# Mutating a minibinder against a Sphingobium DUF11 protein

The target is a DUF11 domain-containing protein from Sphingobium.

Target sequence: MRIPALAIFTALLPATAQAQPVQWQAQSYVERTVTDVNGNQRRIIKAADRLEPGDRLIFIVRYRNSGSQPVNHFALTNAVSRHVSIDPTVPGMEVSVDGGRSWGTIDRLNVPSGLGGTRPAMAEDVTHVRWLVRAPLRPGDMGQISYRATVR

Starting binder: MSEIKNKIYKVMIEVLKEAKEEGDIPSEKVQEKLYERFKEKGLLEEAPDYLYDQVITYVPELDEEGGEEKLEEALKYFEEKVKKTEEEQ

Folding the sequences together gives this model.
């Protein structure tokens, strides 16, 4: 029943190789809720070393322009493991439900139903995510993107 | 705004220095210390999303390989942020 963090983490690492000289790394953490001594809830973030269905994940993608020229209008694209459901509400993030053939916000996407029709896409239908960076990334500039998912 | 962010940076610095002095402290404990300090200063209500983003970015990685170096880098980052904010006064 438990999914090792490495299996989830590996499925999220493949990004576009066309982003050279933009280098990037991805890390994953699990978010849990704990109760303090006064009964108030707070969030705690820890390494994703044992994953159970229902665990809330935070993915952080850090990127940097390691080249000598600005990089305009690039995309960071990542495949979504079948073991997670992406939270599609991150500003600037587009999703695909068809293997990267079409992209958009999830409310504009549909998937085939079993009898020849379609149904609205849901978070568990997401196969890929991407972010379009439209501002120039000057040499040495860094940025990061975070997004959330739930373990299935 | 800028003043709230500066208060957040100062709390981050305080707690990270305490963690450095204690040595080998789990990031979960650092997060607990940060939560209590932010709550005392009323910062949890002022800019909760920005505050939480700072914690997520710099604190959980302290448990990873190279955590002492990452702690030093985080302190340097927040100290530079405070310095720049005060120079813009």
């Amino acid at each position: 029943m438990r999914i090792p963090a490495l299996a989830i983490f590996t499925a999220l690492l493949p990004a576009t190789a066309q982003a050279q000289p933009v280098q990037w790394q991805a890390q994953s953490y699990v978010e849990r809720t704990v109760t303090d001594v006064n009964g108030n809830q707070r969030r705690i973030i820890k390494a994703a070393d044992r994953l159970e269905p229902g665990d809330r994940l935070i993915f952080i993608v850090r990127y940097r322009n390691s080249g000598s020229q600005p990089v305009n209008h690039f995309a960071l694209t990542n495949a979504v493991s079948r073991h997670v459901s992406i939270d599609p509400t991150v500003p600037g993030m587009e999703v695909s439900v068809d293997g990267g053939r079409s992209w958009g916000t999830i409310d504009r996407l549909n998937v085939p139903s079993g009898l020849g029709g379609t149904r609205p896409a849901m978070a568990e239908d997401v196969t890929h995510v991407r972010w379009l960076v439209r501002a120039p990334l000057r040499p040495g500039d860094m940025g990061q993107i975070s997004y959330r998912a739930t373990v299935r | 705004m800028s003043e709230i962010k500066n208060k957040i940076y100062k709390v981050m610095i305080e707690v990270l220095k305490e963690a450095k002095e204690e040595g080998d402290i789990p990031s979960e404990k650092v997060q607990e210390k940060l939560y209590e300090r932010f709550k005392e200063k009323g910062l949890l209500e002022e800019a909760p999303d920005y505050l939480y983003d700072q914690v997520i970015t710099y604190v959980p990685e302290l448990d990873e390989e190279g955590g002492e170096e990452k702690l030093e880098e985080a302190l340097k980052y927040f100290e530079e942020k405070v310095k720049k904010t005060e120079e813009e006064q």

All structures and binding effects here are computed, and it would take experiments to confirm them.

1. What does Y52H do? The binder's Tyr52, in helix 3, hydrogen-bonds to the target's Glu31 and packs against its Arg43 and Ile45. Result: Predicted affinity is lower, and the starting design remains the baseline. No reliable pose emerges, but histidine is probably too short to replace both tyrosine's ring and its hydroxyl.

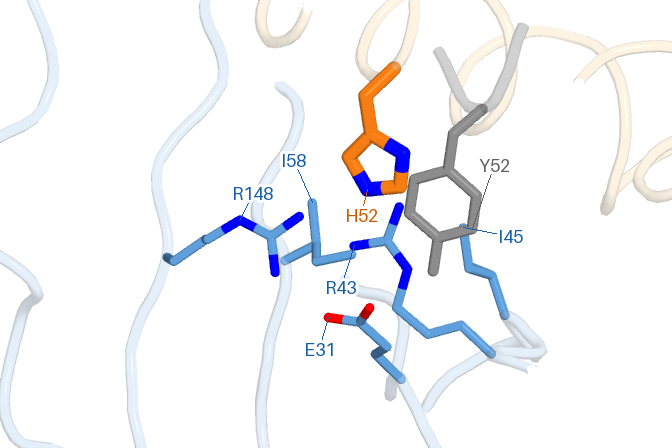
Y52H near the target's Glu31, Arg43 and Ile45, with the old side chain gray, the new one orange and target residues blue. In every panel, a dashed line is a polar contact in that particular model; the text follows the consensus of the predictions, so the two can differ.

2. How do Q31Y and E32K fare together? In binder helix 2, Gln31 hydrogen-bonds to the backbone of the target's Ile45 and packs against that residue, while Glu32 lies against the target's Arg42. Result: The candidate ranks lower. Its placement is uncertain, and either losing the amide or putting a positive charge beside arginine could be responsible.

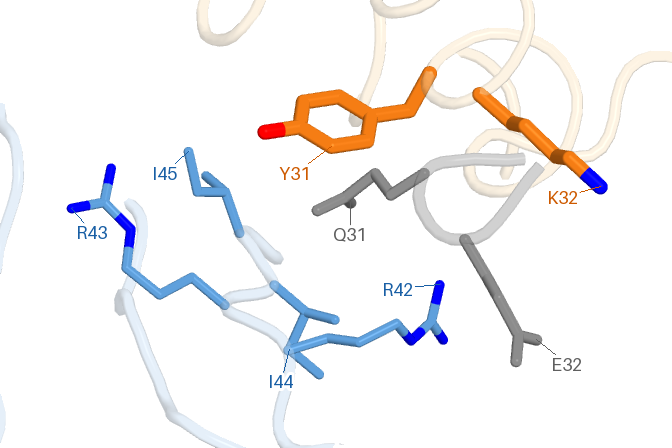
Q31Y and E32K with the target's Arg42 through Ile45.

3. What about D53N? The binder's Asp53, in helix 3, has no consistent contact with the target. Result: This is a predicted loss. The candidate docks without confidence, and the contacts do not explain why removing this charge matters.

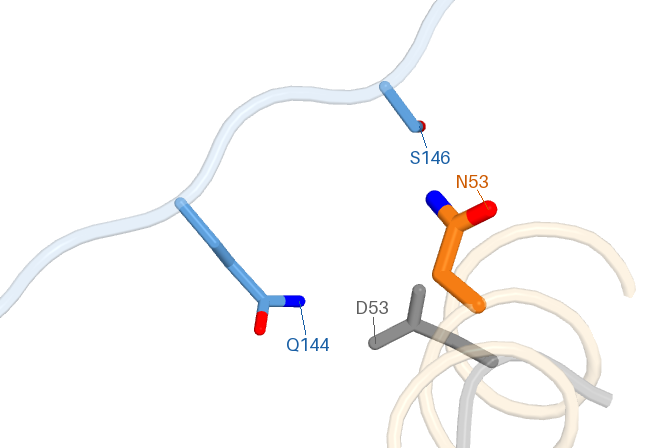
D53N near the target's Gln144 and Ser146.

4. What happens with K39R? Lys39, in binder helix 2, forms a salt bridge with the target's Asp36. Result: The mutation is expected to reduce affinity. There is no dependable pose to inspect; since the charge is preserved, arginine's bulkier tip may be the difficulty.

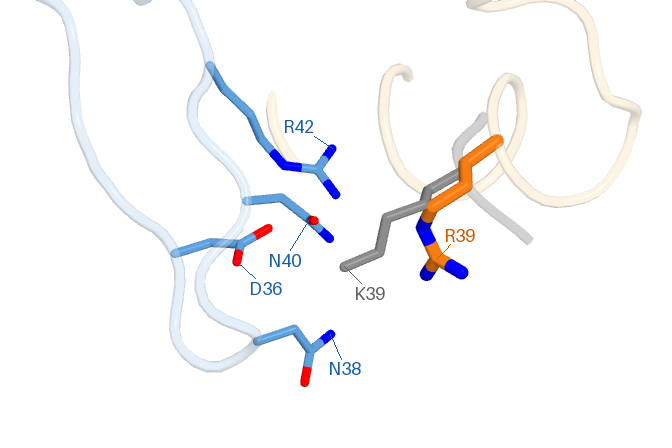
K39R with the target's Asp36, Asn38, Asn40 and Arg42.

5. How does Q31V compare? This time the binder's Gln31, hydrogen-bonded to the target's Ile45 backbone, changes alone. Result: It is inferior by the score. The pose is unresolved, but a valine side chain cannot hydrogen-bond, which suggests that the glutamine's polar tip matters.

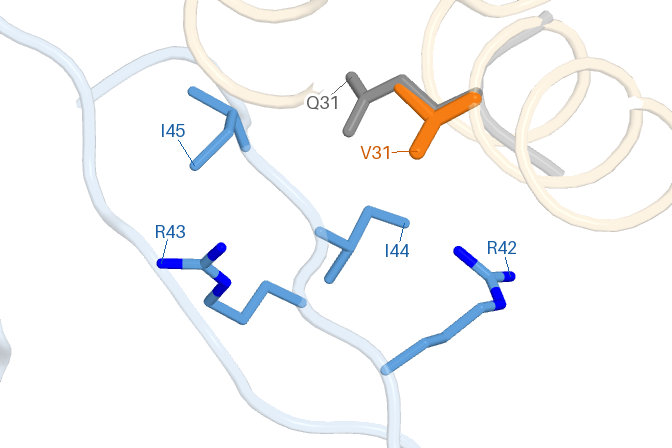
Q31V laid onto the baseline's pose, beside the target's Arg42 through Ile45.

6. What follows from E36I? Glu36, in binder helix 2, sits close to another negative charge, the target's Asp36. Result: Predicted affinity is higher, and E36I enters the baseline. Isoleucine makes no lasting contact, so the benefit probably comes from removing repulsion.

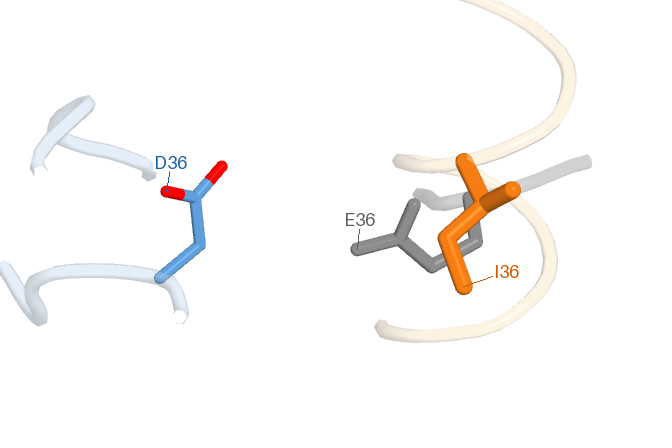
E36I beside the target's Asp36.

7. Where does P60L lead? The binder's Pro60, in helix 3, rests against the target's Tyr29 and Ile45. Result: A predicted gain, so the mutation is kept. Leucine touches the same residues, and may cover this greasy patch better while suiting a helix more than proline does.

The pose also shifts. The binder's Tyr50 now meets the target's Pro91, and its Asp53 packs against the target's Ile58 and pairs with Arg148. Meanwhile, binder Glu28 loses its salt bridge to target Lys46, and binder Tyr35 leaves target Asp36.

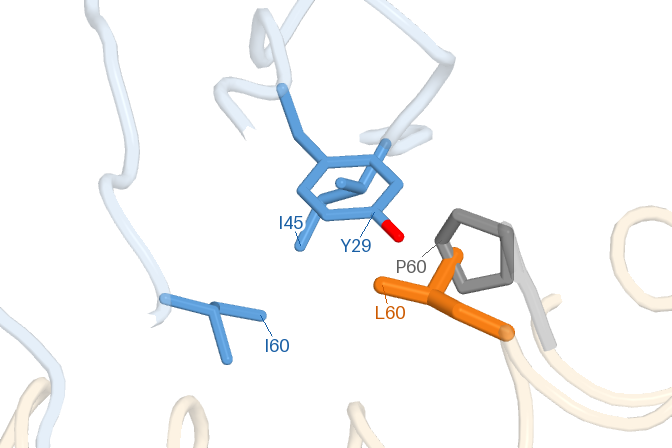
P60L with the target's Tyr29, Ile45 and Ile60.

8. What do Q31M and Y50F do as a pair? The binder's Gln31 still bonds to the target's Ile45 backbone, and Tyr50, in binder helix 3, leans on the target's Pro91. Result: The candidate ranks far lower. It has no trustworthy pose. Methionine's lack of an amide is a plausible cause, though the two mutations cannot be separated.

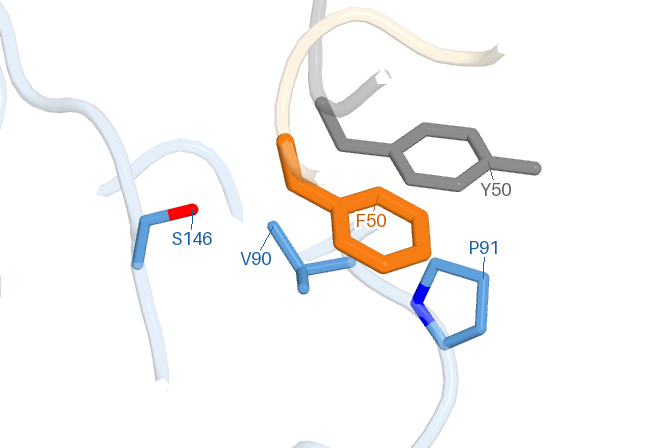
Y50F near the target's Val90, Pro91 and Ser146.

9. How about E32Q with T57L? The binder's Glu32 lies against the target's Arg42. Thr57, in binder helix 3, touches the target's Ile60 and Gln144, hydrogen-bonding to the latter. Result: Predicted affinity falls, and both mutations are dropped. Gln32 keeps the Arg42 contact, while Leu57 packs against Ile60 and Arg62 but loses Gln144. Added bulk, the lost bond or the neutralized charge could each contribute.

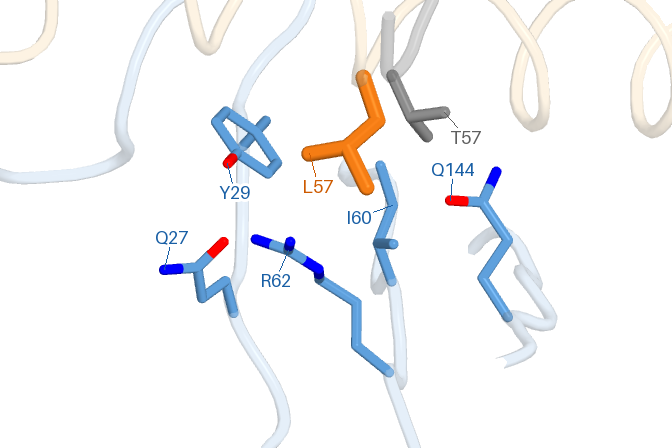
T57L among the target's Gln27, Tyr29, Ile60, Arg62 and Gln144.

10. What is the effect of T57G? It removes the binder side chain that touches the target's Ile60 and bonds to its Gln144. Result: The candidate is superior by the score and becomes the baseline. Gly57 makes a backbone hydrogen bond with the target's Arg62. Elsewhere, the binder's Tyr58 packs against target Gln144, and its Glu73 and Glu80 form salt bridges with target Arg64 and Arg138, respectively. Less bulk may let the helix settle closer, which would also fit the leucine result.

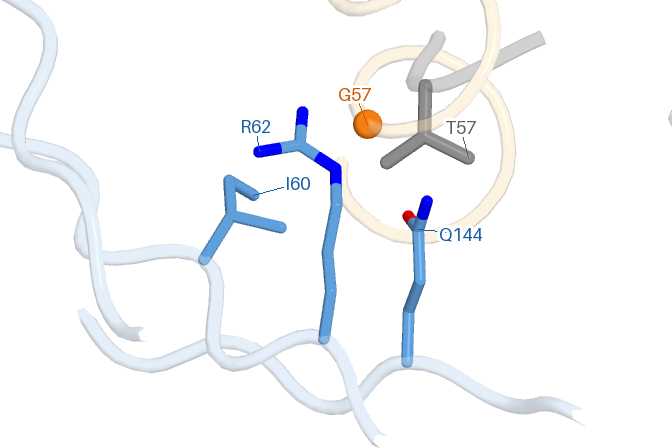
T57G with the target's Ile60, Arg62 and Gln144.

11. What comes of Q31L plus E73P? The binder's Gln31 holds the target's Ile45 backbone, and Glu73, in binder helix 4, pairs with the target's Arg64. Result: A large predicted loss. Leu31 still touches Ile45 but lacks the hydrogen bond, Pro73 makes no steady contact, and binder Glu28 leaves target Ile44. Both lost polar interactions may count, and proline could also distort its helix.

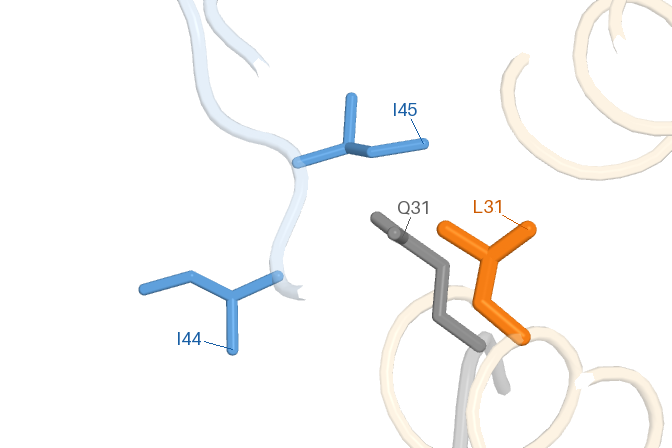
Q31L beside the target's Ile44 and Ile45.

12. How does Q31N perform? It shortens the binder side chain that bonds to the target's Ile45 backbone by one carbon, keeping the amide. Result: Predicted affinity is much lower. Asn31 has no stable contact, so reach appears to matter along with chemistry. The binder's Glu28 and Glu32 lose the target's Ile44 and Arg42, and its Asp49 switches from target Arg43 to Arg148.

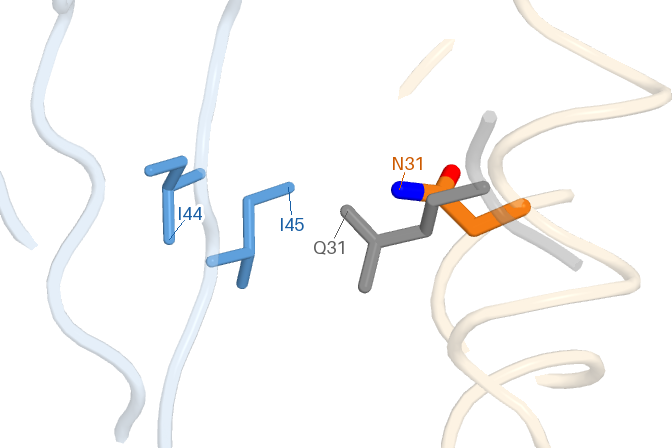
Q31N beside the target's Ile44 and Ile45.

13. What does E64D change? Glu64, in a binder loop, by now only grazes the target's Gln27, Tyr29 and Arg62. Result: The ranking is essentially unchanged, and the baseline stands. Asp64 just brushes Gln27, consistent with a position that contributes little in this pose.

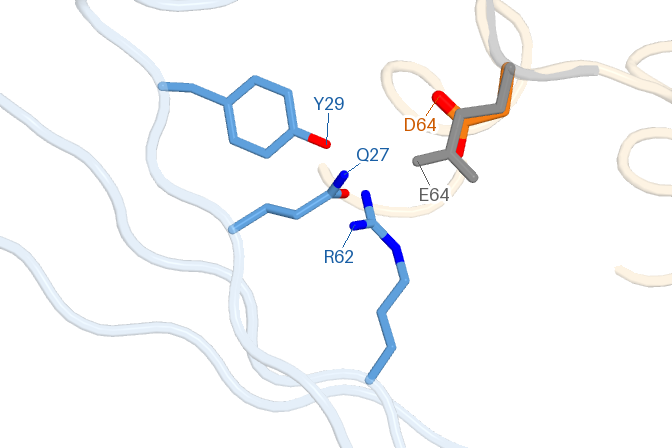
E64D near the target's Gln27, Tyr29 and Arg62.

14. And Y50R together with E64D? The binder's Tyr50 rests on the target's Pro91, while Glu64 skims the target's surface. Result: The pair is expected to enhance affinity, and both are carried forward. Arg50 has no persistent contact, and Asp64 again only brushes Gln27. Binder Asp53 gains a backbone hydrogen bond with target Ser146, while binder Gln31 stops packing against target Ile45 but keeps its bond. Since E64D alone is neutral, Y50R is the likelier driver, though its contacts offer no clear explanation.

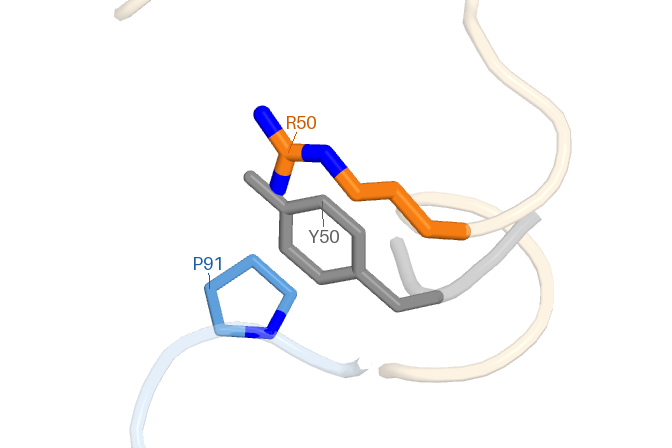
Y50R near the target's Pro91.

15. What happens when Q31M joins Y35E? In binder helix 2, Gln31 bonds to the target's Ile45 backbone and Tyr35 packs against its Arg42. Result: The candidate is far inferior by the score and is set aside. Without a credible pose, the missing amide and the missing ring both remain suspects.

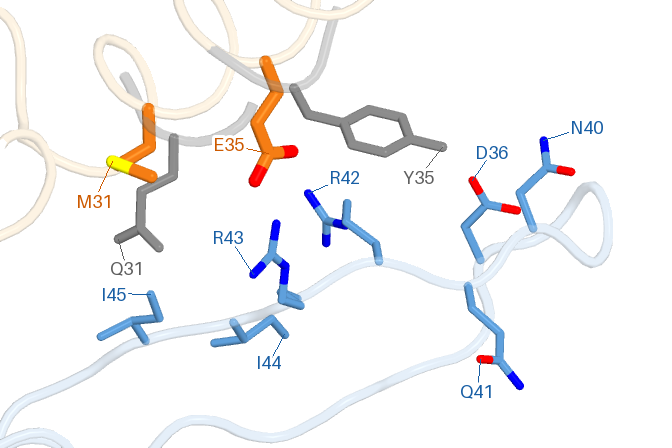
Y35E and Q31M with the target's Asp36 and Asn40 through Ile45.

The best design is candidate 14, carrying E36I, Y50R, T57G, P60L and E64D. It ranks far above the start, with a confidently predicted interface.

Final binder: MSEIKNKIYKVMIEVLKEAKEEGDIPSEKVQEKLYIRFKEKGLLEEAPDRLYDQVIGYVLELDDEGGEEKLEEALKYFEEKVKKTEEEQ

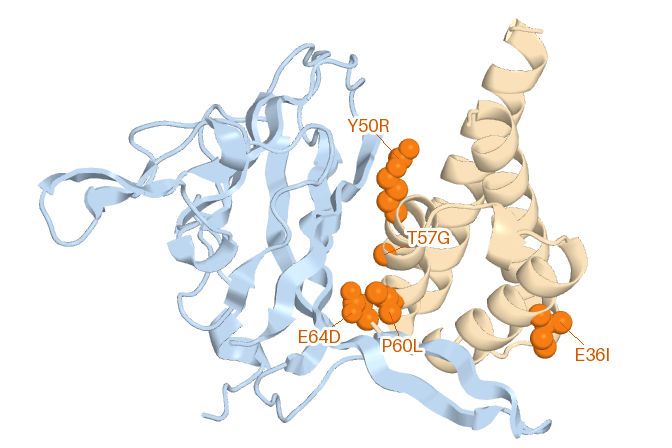
The final complex, with the target pale blue, the binder pale orange and the mutated side chains as orange spheres.

What does this target want? In binder helix 2, the predictions favor glutamine at 31, whose amide reaches the target's Ile45 backbone; every candidate replacing it ranks lower. Glu28, Glu32 and Tyr35 support it against the target's Ile44 and Arg42. In helix 3, they favor tyrosine at 52 against target Arg43, tiny glycine at 57 beside target Arg62, and hydrophobic leucine at 60 on target Tyr29 and Ile45, with the binder's Ile56 and Tyr58 adding packing.

The modelled interface also pairs acids with the target's arginines: binder Asp49 with Arg43, Asp53 with Arg148, Glu61 with Arg62, Glu73 with Arg64 and Glu80 with Arg138, though most of these are not tested individually. On the binder, the predictions argue against a negative charge at 36, neutralizing Asp53, swapping Lys39 for arginine and, more tentatively, bulk at 57.